The starting design is an 84-residue helical minibinder set against an RNA methyltransferase from Actinomycetes.

Target: MAYDDVLADRVRERLGEDVSVAEKRMFGGLSFLVHGNLVVAVSGDDLLVRVGTESMEDALARPGARPAVMGARTMRGWVFVAGDALDDEVLDSWIKSALTYNATLPAK

Starting binder: SILDRAKRAVNALPDPKDYSAAIIRELSKYPRGKSLAAQKALFGVFIMAMTFIEEKLFKGEYVDKKEIFKLLDERLRDFDKEFN

Modelled complex:
Amino acid sequence: MAYDDVLADRVRERLGEDVSVAEKRMFGGLSFLVHGNLVVAVSGDDLLVRVGTESMEDALARPGARPAVMGARTMRGWVFVAGDALDDEVLDSWIKSALTYNATLPAK
Amino acid sequence: SILDRAKRAVNALPDPKDYSAAIIRELSKYPRGKSLAAQKALFGVFIMAMTFIEEKLFKGEYVDKKEIFKLLDERLRDFDKEFN
């Protein structure tokens, strides 16, 4: 599966050029890591956002968000957000949410 | 098979903190020539392994190998021939 290069660029711009930020291209998707922990990923036209299990209810109430389902299982702590729901303000908000959860994780 | 190798790699490790890296390393040995559906399945397993295992470890919870193996089976069994 390919991923939307424009969406990936928009994510990259918001995460900045900090040494703590890394990208990992695997299996047709692009993952972004901060301090060695996954923060968001781009898969197809969608943003995969790591919000953590405690924030799932609030995240799923937001427009364009849906559970990140892999086969018969939901990936707890993650949501997919449709690309057509991601204007600049919405994307900023999702990145902020992901970074808030990332800050609770031990650095790797 | 890729399933068998990933399971064996996890079973050989005494420390759950090493499981996700072992799974990723085995999955990475089959990078090309796969259908889009197979690539999506691999990406899902990569994200699942990183999230599920790491969140369990962070919370001090038990990391159940049987649940990991079930997740691998559910996503990769239909594509096993593509990864060999």

All structures and binding changes here come from computation, not measurement. Residues are the binder's unless marked as the target's.

Helix 3 supplies most of the interface. Leu42, Phe43 and Phe46 gather around target Phe27, while Ile47 lies against target Leu38, Leu48, Met75 and Trp78. Farther along, Glu54 and Glu55 pair with target Lys108 and Arg50. Each variant is compared with its parent, the best design so far.

Problem: Sort Lys40Gln into one of three predicted bins: stronger binder, weaker binder, or no change.

Solution: Much stronger, in the prediction. Lys40, on helix 3, has no steady partner, whereas glutamine hydrogen-bonds to Ser43 on a target strand. The binder shifts, bringing Phe43 against target Leu48 and Ile47 against target Met70, so the neutral amide may help seat the whole helix. This variant becomes the parent.

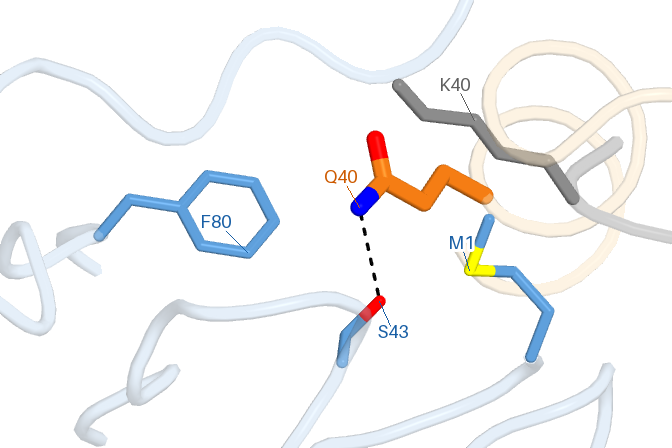
Lys40Gln, with the old side chain gray, the new one orange, and target Met1, Ser43 and Phe80 blue. The close-ups each come from a single predicted structure, whose polar contacts are dashed; only those that persist from model to model count as bonds in the text.

Problem: Suppose Glu54Asp, Phe58Tyr and Glu82Lys were introduced. What would happen to binding?

Solution: It is predicted to weaken. Asp54 keeps the parent's salt bridges to target Arg50 and Lys108, but the ring at 58 moves from target Pro106 to Thr104, and position 82 on helix 4 loses its faint contacts. No single change can be blamed.

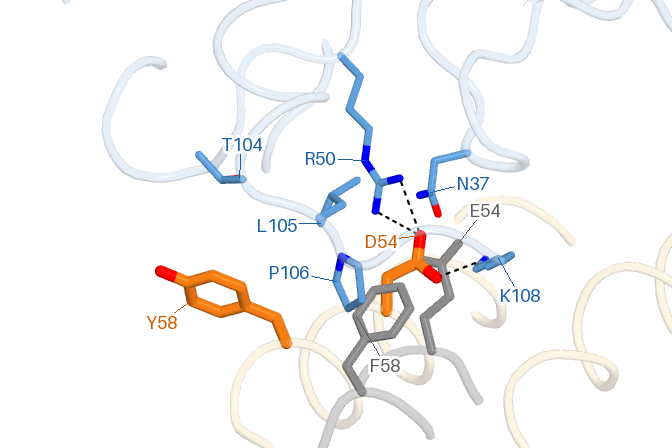
Glu54Asp and Phe58Tyr near target Arg50, Thr104, Pro106 and Lys108.

Problem: Is the Phe46Ala, Arg75Asp, Phe83Tyr variant predicted to bind worse than the parent?

Solution: Yes, worse. Asp75 turns a like-charge encounter with target Arg73 into a salt bridge, but Asp78 loses its own bridge to that arginine. Ala46 still touches target Phe27, though presumably burying less of it than a ring does.

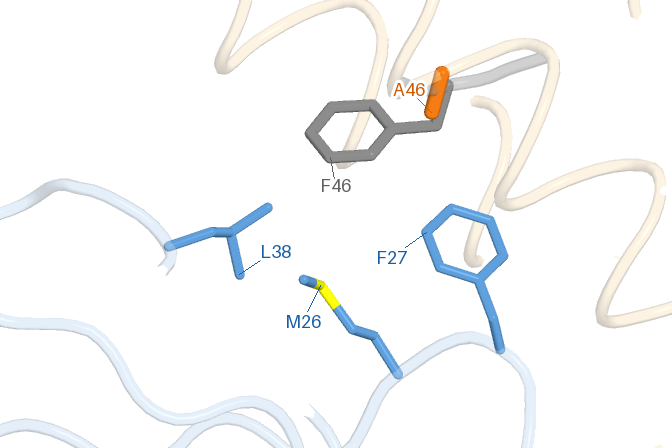
Phe46Ala beside target Met26, Phe27 and Leu38.

Problem: Is Glu54Asp alone likely to make the binder stickier?

Solution: No, it is predicted to be far less sticky. One carbon shorter, aspartate holds target Lys108 but lets go of target Arg50, and Gln40 loses its hydrogen bond. Reduced reach may make the double bridge harder to maintain, though the earlier Asp54 variant manages it.

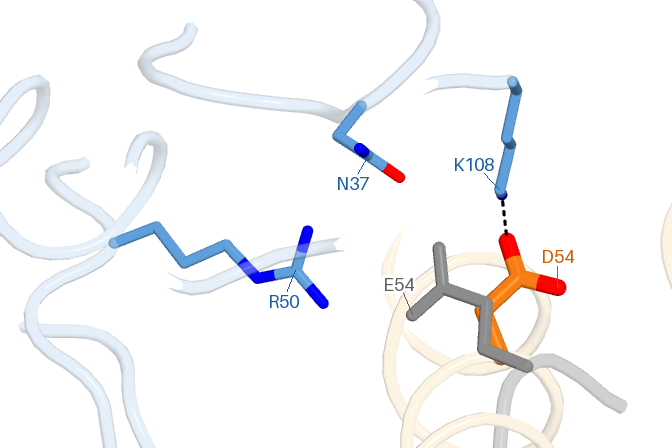
Glu54Asp with target Asn37, Arg50 and Lys108.

Problem: Where does Gln40Phe with Phe43Tyr and Glu54Asp belong: stronger, weaker, or no change?

Solution: Far weaker, as computed. No reliable pose emerges, so contacts cannot explain the result, although phenylalanine lacks the amide that bonds to target Ser43.

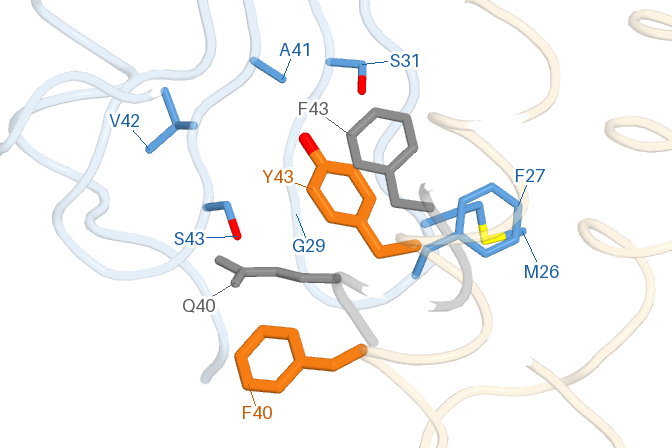
Phe43Tyr and Gln40Phe with target Phe27, Ser31, Ala41 and Ser43.

Problem: What would happen if the binder carried Leu36Gln, Gln40Leu and Ala41Trp?

Solution: Predicted binding falls sharply. Leu40 meets target Phe80 and Trp41 rests on target Met70 and Gly71, but the hydrogen bond to target Ser43 disappears and position 36 loosens from target Gly44. The added hydrophobic contact apparently cannot compensate.

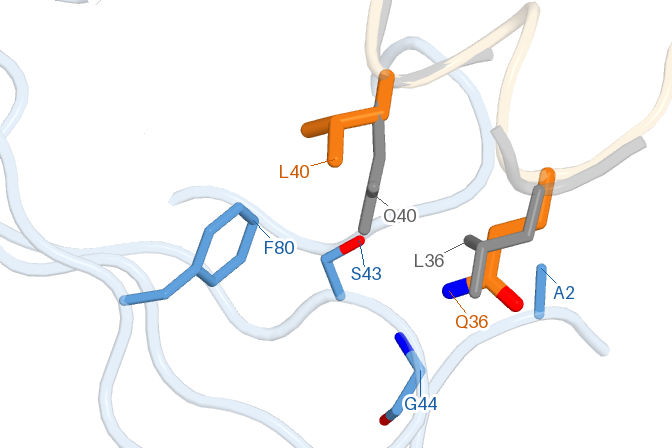
Gln40Leu and Leu36Gln near target Ala2, Ser43, Gly44 and Phe80.

Problem: Is Phe46Tyr expected to bind worse than the parent?

Solution: Yes, worse. Tyrosine keeps target Phe27 and adds target Met26, while Ile47 slips off target Met70. The hydroxyl may be costly to bury, but the contacts offer no clear explanation.

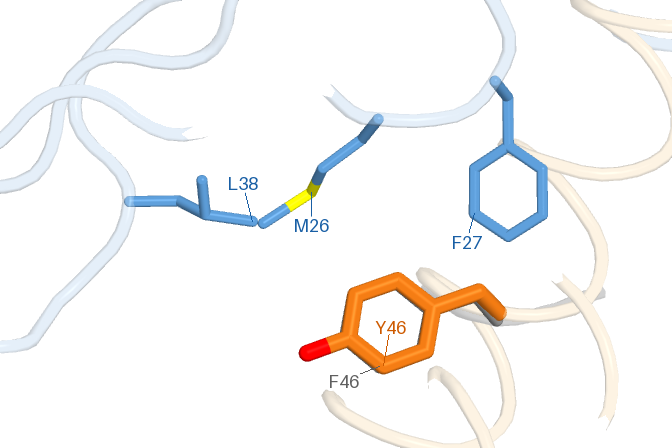
Phe46Tyr beside target Met26, Phe27 and Leu38.

Problem: Are Ser28Gln, Phe43Trp and Met50Gly likely to make the binder stickier?

Solution: No, far less sticky by prediction. Gln28 gains a hydrogen bond to the backbone of target Phe27, but Trp43 lacks the old contact with target Met70, and Gly50 abandons target Leu38. Glycine may also destabilize helix 3.

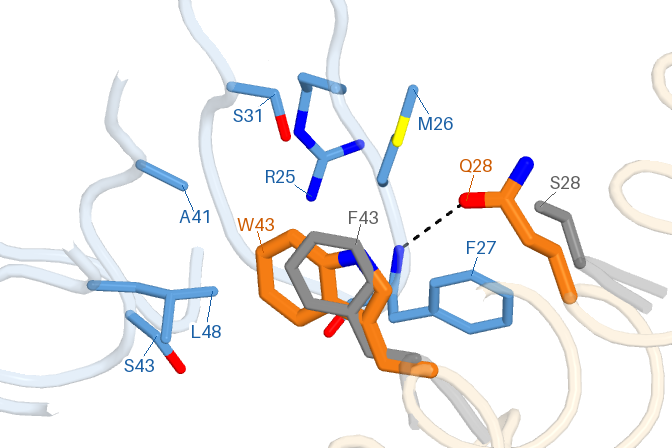
Phe43Trp and Ser28Gln among target Met26, Phe27, Ala41 and Leu48.

Problem: Sort the Leu36Ile, Ala41Leu, Phe58Asp variant: stronger, weaker, or unchanged?

Solution: Modelled binding is much weaker. Asp58 gains a salt bridge to target Lys108, but neither Ile36 nor Leu41 finds a lasting partner. The binder shifts, separating Gln40 from target Ser43 and Phe43 from target Leu48, which probably outweighs the new charge pair.

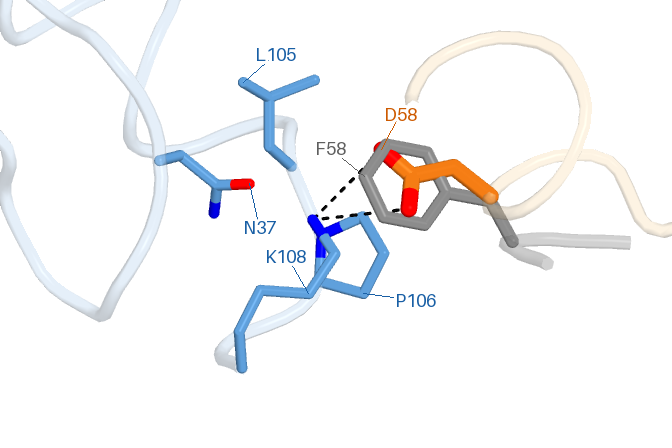
Phe58Asp near target Leu105, Pro106 and Lys108.

Problem: Suppose Met48Ser, Glu54Asp and Phe58Ala were made together. How would binding respond?

Solution: It is predicted to improve. Ser48 and Ala58 give up most of their contact with target Met75 and Pro106, respectively, while Asp54 bridges both target Arg50 and Lys108. Gln39 gains a hydrogen bond to the backbone of target Gly28. Trimming two bulky side chains may let helix 3 settle in a way that suits aspartate. All three changes enter the new parent.

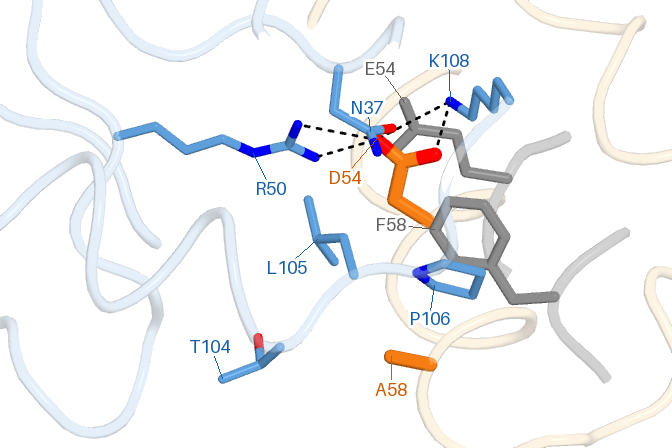
Glu54Asp and Phe58Ala with target Arg50, Pro106 and Lys108.

Problem: Is the Phe43Tyr, Asp54Lys, Glu82Gln variant worse at binding than this parent?

Solution: Yes, the prediction is far worse. Tyr43 hydrogen-bonds to target Ser31 and the backbone of target Met26, but loses target Leu38 and Met70. Lys54 bonds to target Asn37 yet sits beside target Arg50 and Lys108, probably replacing attraction with repulsion.

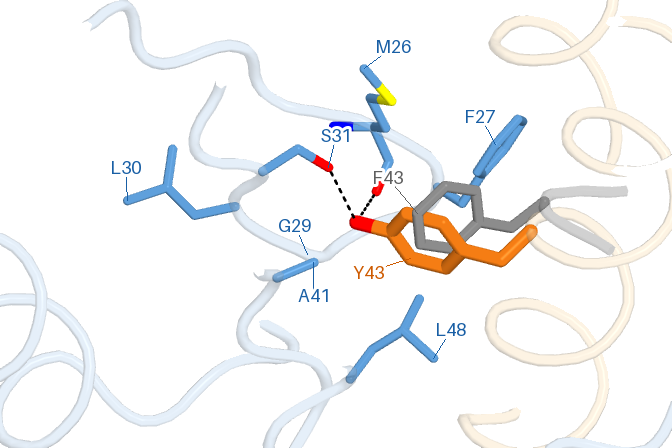
Phe43Tyr among target Met26, Phe27, Ser31 and Leu48.

Problem: Would Gln40Ile, Gly44Gln and Glu82Ser make the binder stickier?

Solution: No, it is expected to be much less sticky. Gln44 reaches target Met70 and Met75, but Phe43 and Ile47 both lose target Met70, suggesting crowding where glycine leaves room. Ile40 also forfeits the hydrogen bond to target Ser43.

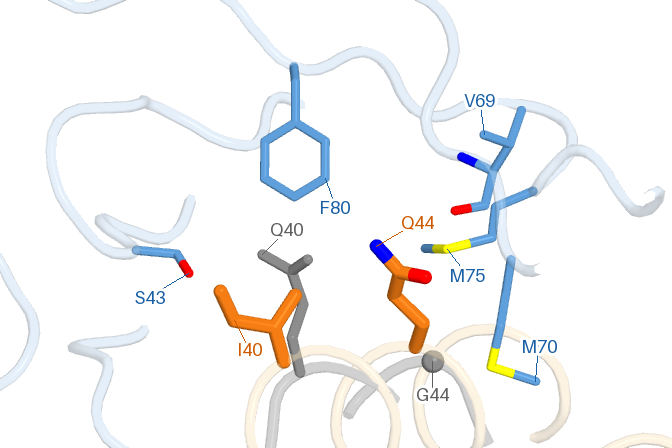
Gln40Ile and Gly44Gln near target Ser43, Met70 and Met75.

Problem: Which bin fits Lys17Glu with Phe43Asp and Glu82Asp: stronger, weaker, or no change?

Solution: Far weaker, as modelled. Phe43 nestles among target Met26, Phe27, Leu38, Ala41, Leu48 and Met70, whereas aspartate keeps only target Phe27. A charge in this oily pocket is the likeliest cost, though position 17 also loosens from target Lys108.

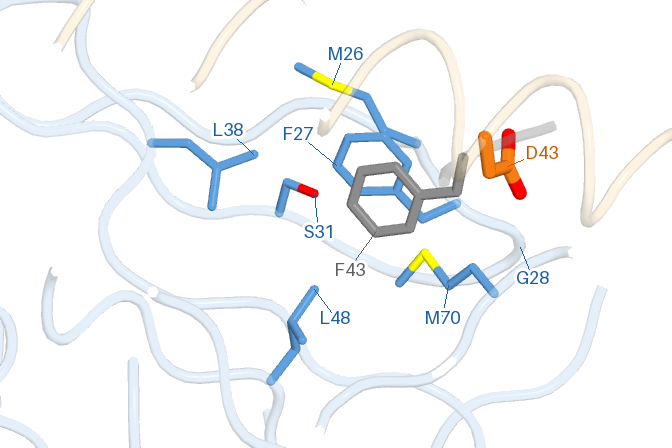
Phe43Asp with target Phe27, Leu38, Leu48 and Met70.

Problem: What would Lys17Leu, Ala41Gly and Asp78Glu do to binding?

Solution: Little change is predicted. Leu17 touches target Pro106 and Lys108, position 41 stays marginal, and Glu78 preserves the salt bridge to target Arg73. With the contacts so similar, the tie is plausible, and the parent stays.

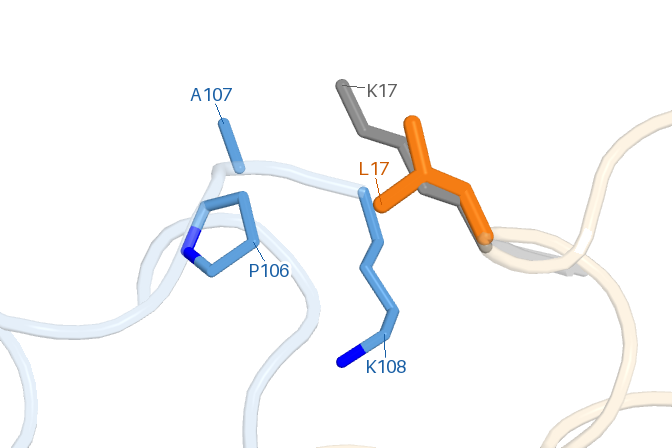
Lys17Leu beside target Pro106, Ala107 and Lys108.

Problem: Does the Ile24Glu, Pro31Ala, Phe46Tyr variant bind worse than the parent?

Solution: No, it is predicted to bind better. On helix 2, Glu24 forms a salt bridge with target Lys24 while still touching target Met26, and Ala31 meets target Phe27, where proline has no steady contact. Tyr46 spans target Met26 and Phe27. Since tyrosine alone hurts in an earlier parent, the helix 2 changes may supply the gain, though neither is isolated. All three carry forward.

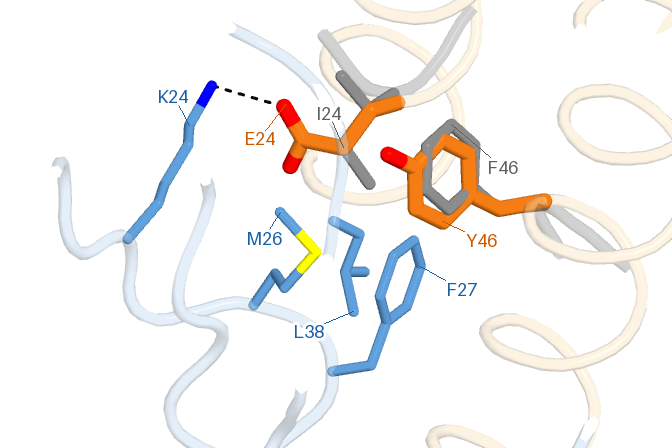
Ile24Glu and Phe46Tyr near target Lys24, Met26 and Phe27.

Problem: Is Asp78Trp likely to make the binder stickier?

Solution: No, predicted binding is about unchanged. Tryptophan trades the salt bridge to target Arg73 for contact with the target loop at Gly71 and Ala72, and Gln40 loses its hydrogen bond. Gains and losses may cancel, and the change is not kept.

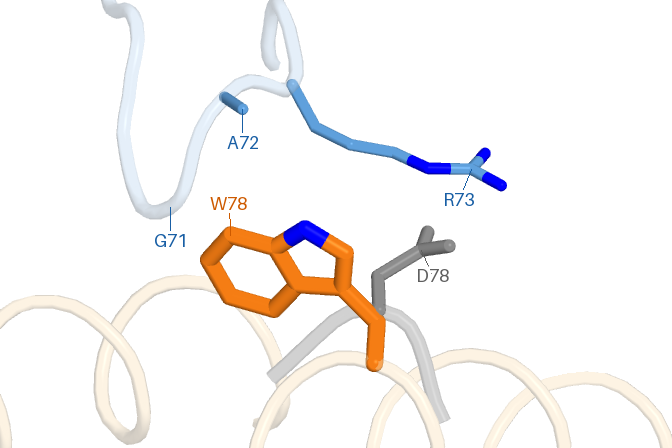
Asp78Trp beside target Gly71, Ala72 and Arg73.

The best design overall carries Ile24Glu, Pro31Ala, Lys40Gln, Phe46Tyr, Met48Ser, Glu54Asp and Phe58Ala. It has a confidently modelled interface and is predicted to bind far better than the start.

Final binder: SILDRAKRAVNALPDPKDYSAAIERELSKYARGKSLAAQQALFGVYISAMTFIDEKLAKGEYVDKKEIFKLLDERLRDFDKEFN

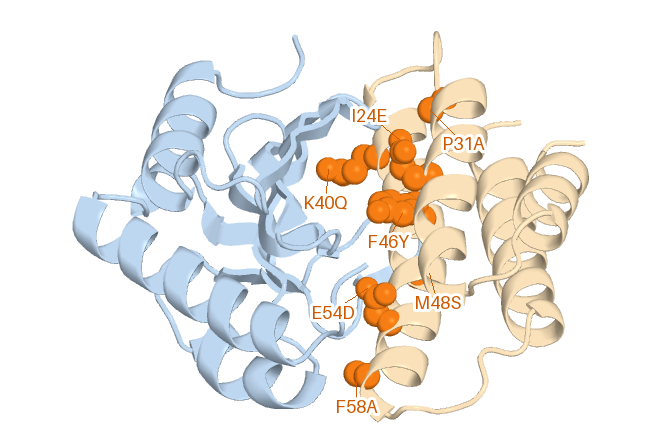
The final complex, with the target pale blue, the binder pale orange and the changed side chains as orange spheres.

The predictions favor a hydrophobic face on helix 3, with Phe43, Ile47 and Met50 covering the target patch around Phe27, Leu38, Met70 and Trp78. Polar anchors flank it: glutamine at 40 for target Ser43, and an acid at 54 that reaches both target Arg50 and Lys108. Aspartate there is favored only alongside small residues at 48 and 58, and Tyr46 only alongside Glu24 and Ala31. Positions 17 and 78 appear more tolerant.

The predictions argue against lysine or hydrophobic residues at 40, replacing Phe43, bulk at 44, glycine at 50 and positive charge at 54, although most of those warnings rest on combined changes.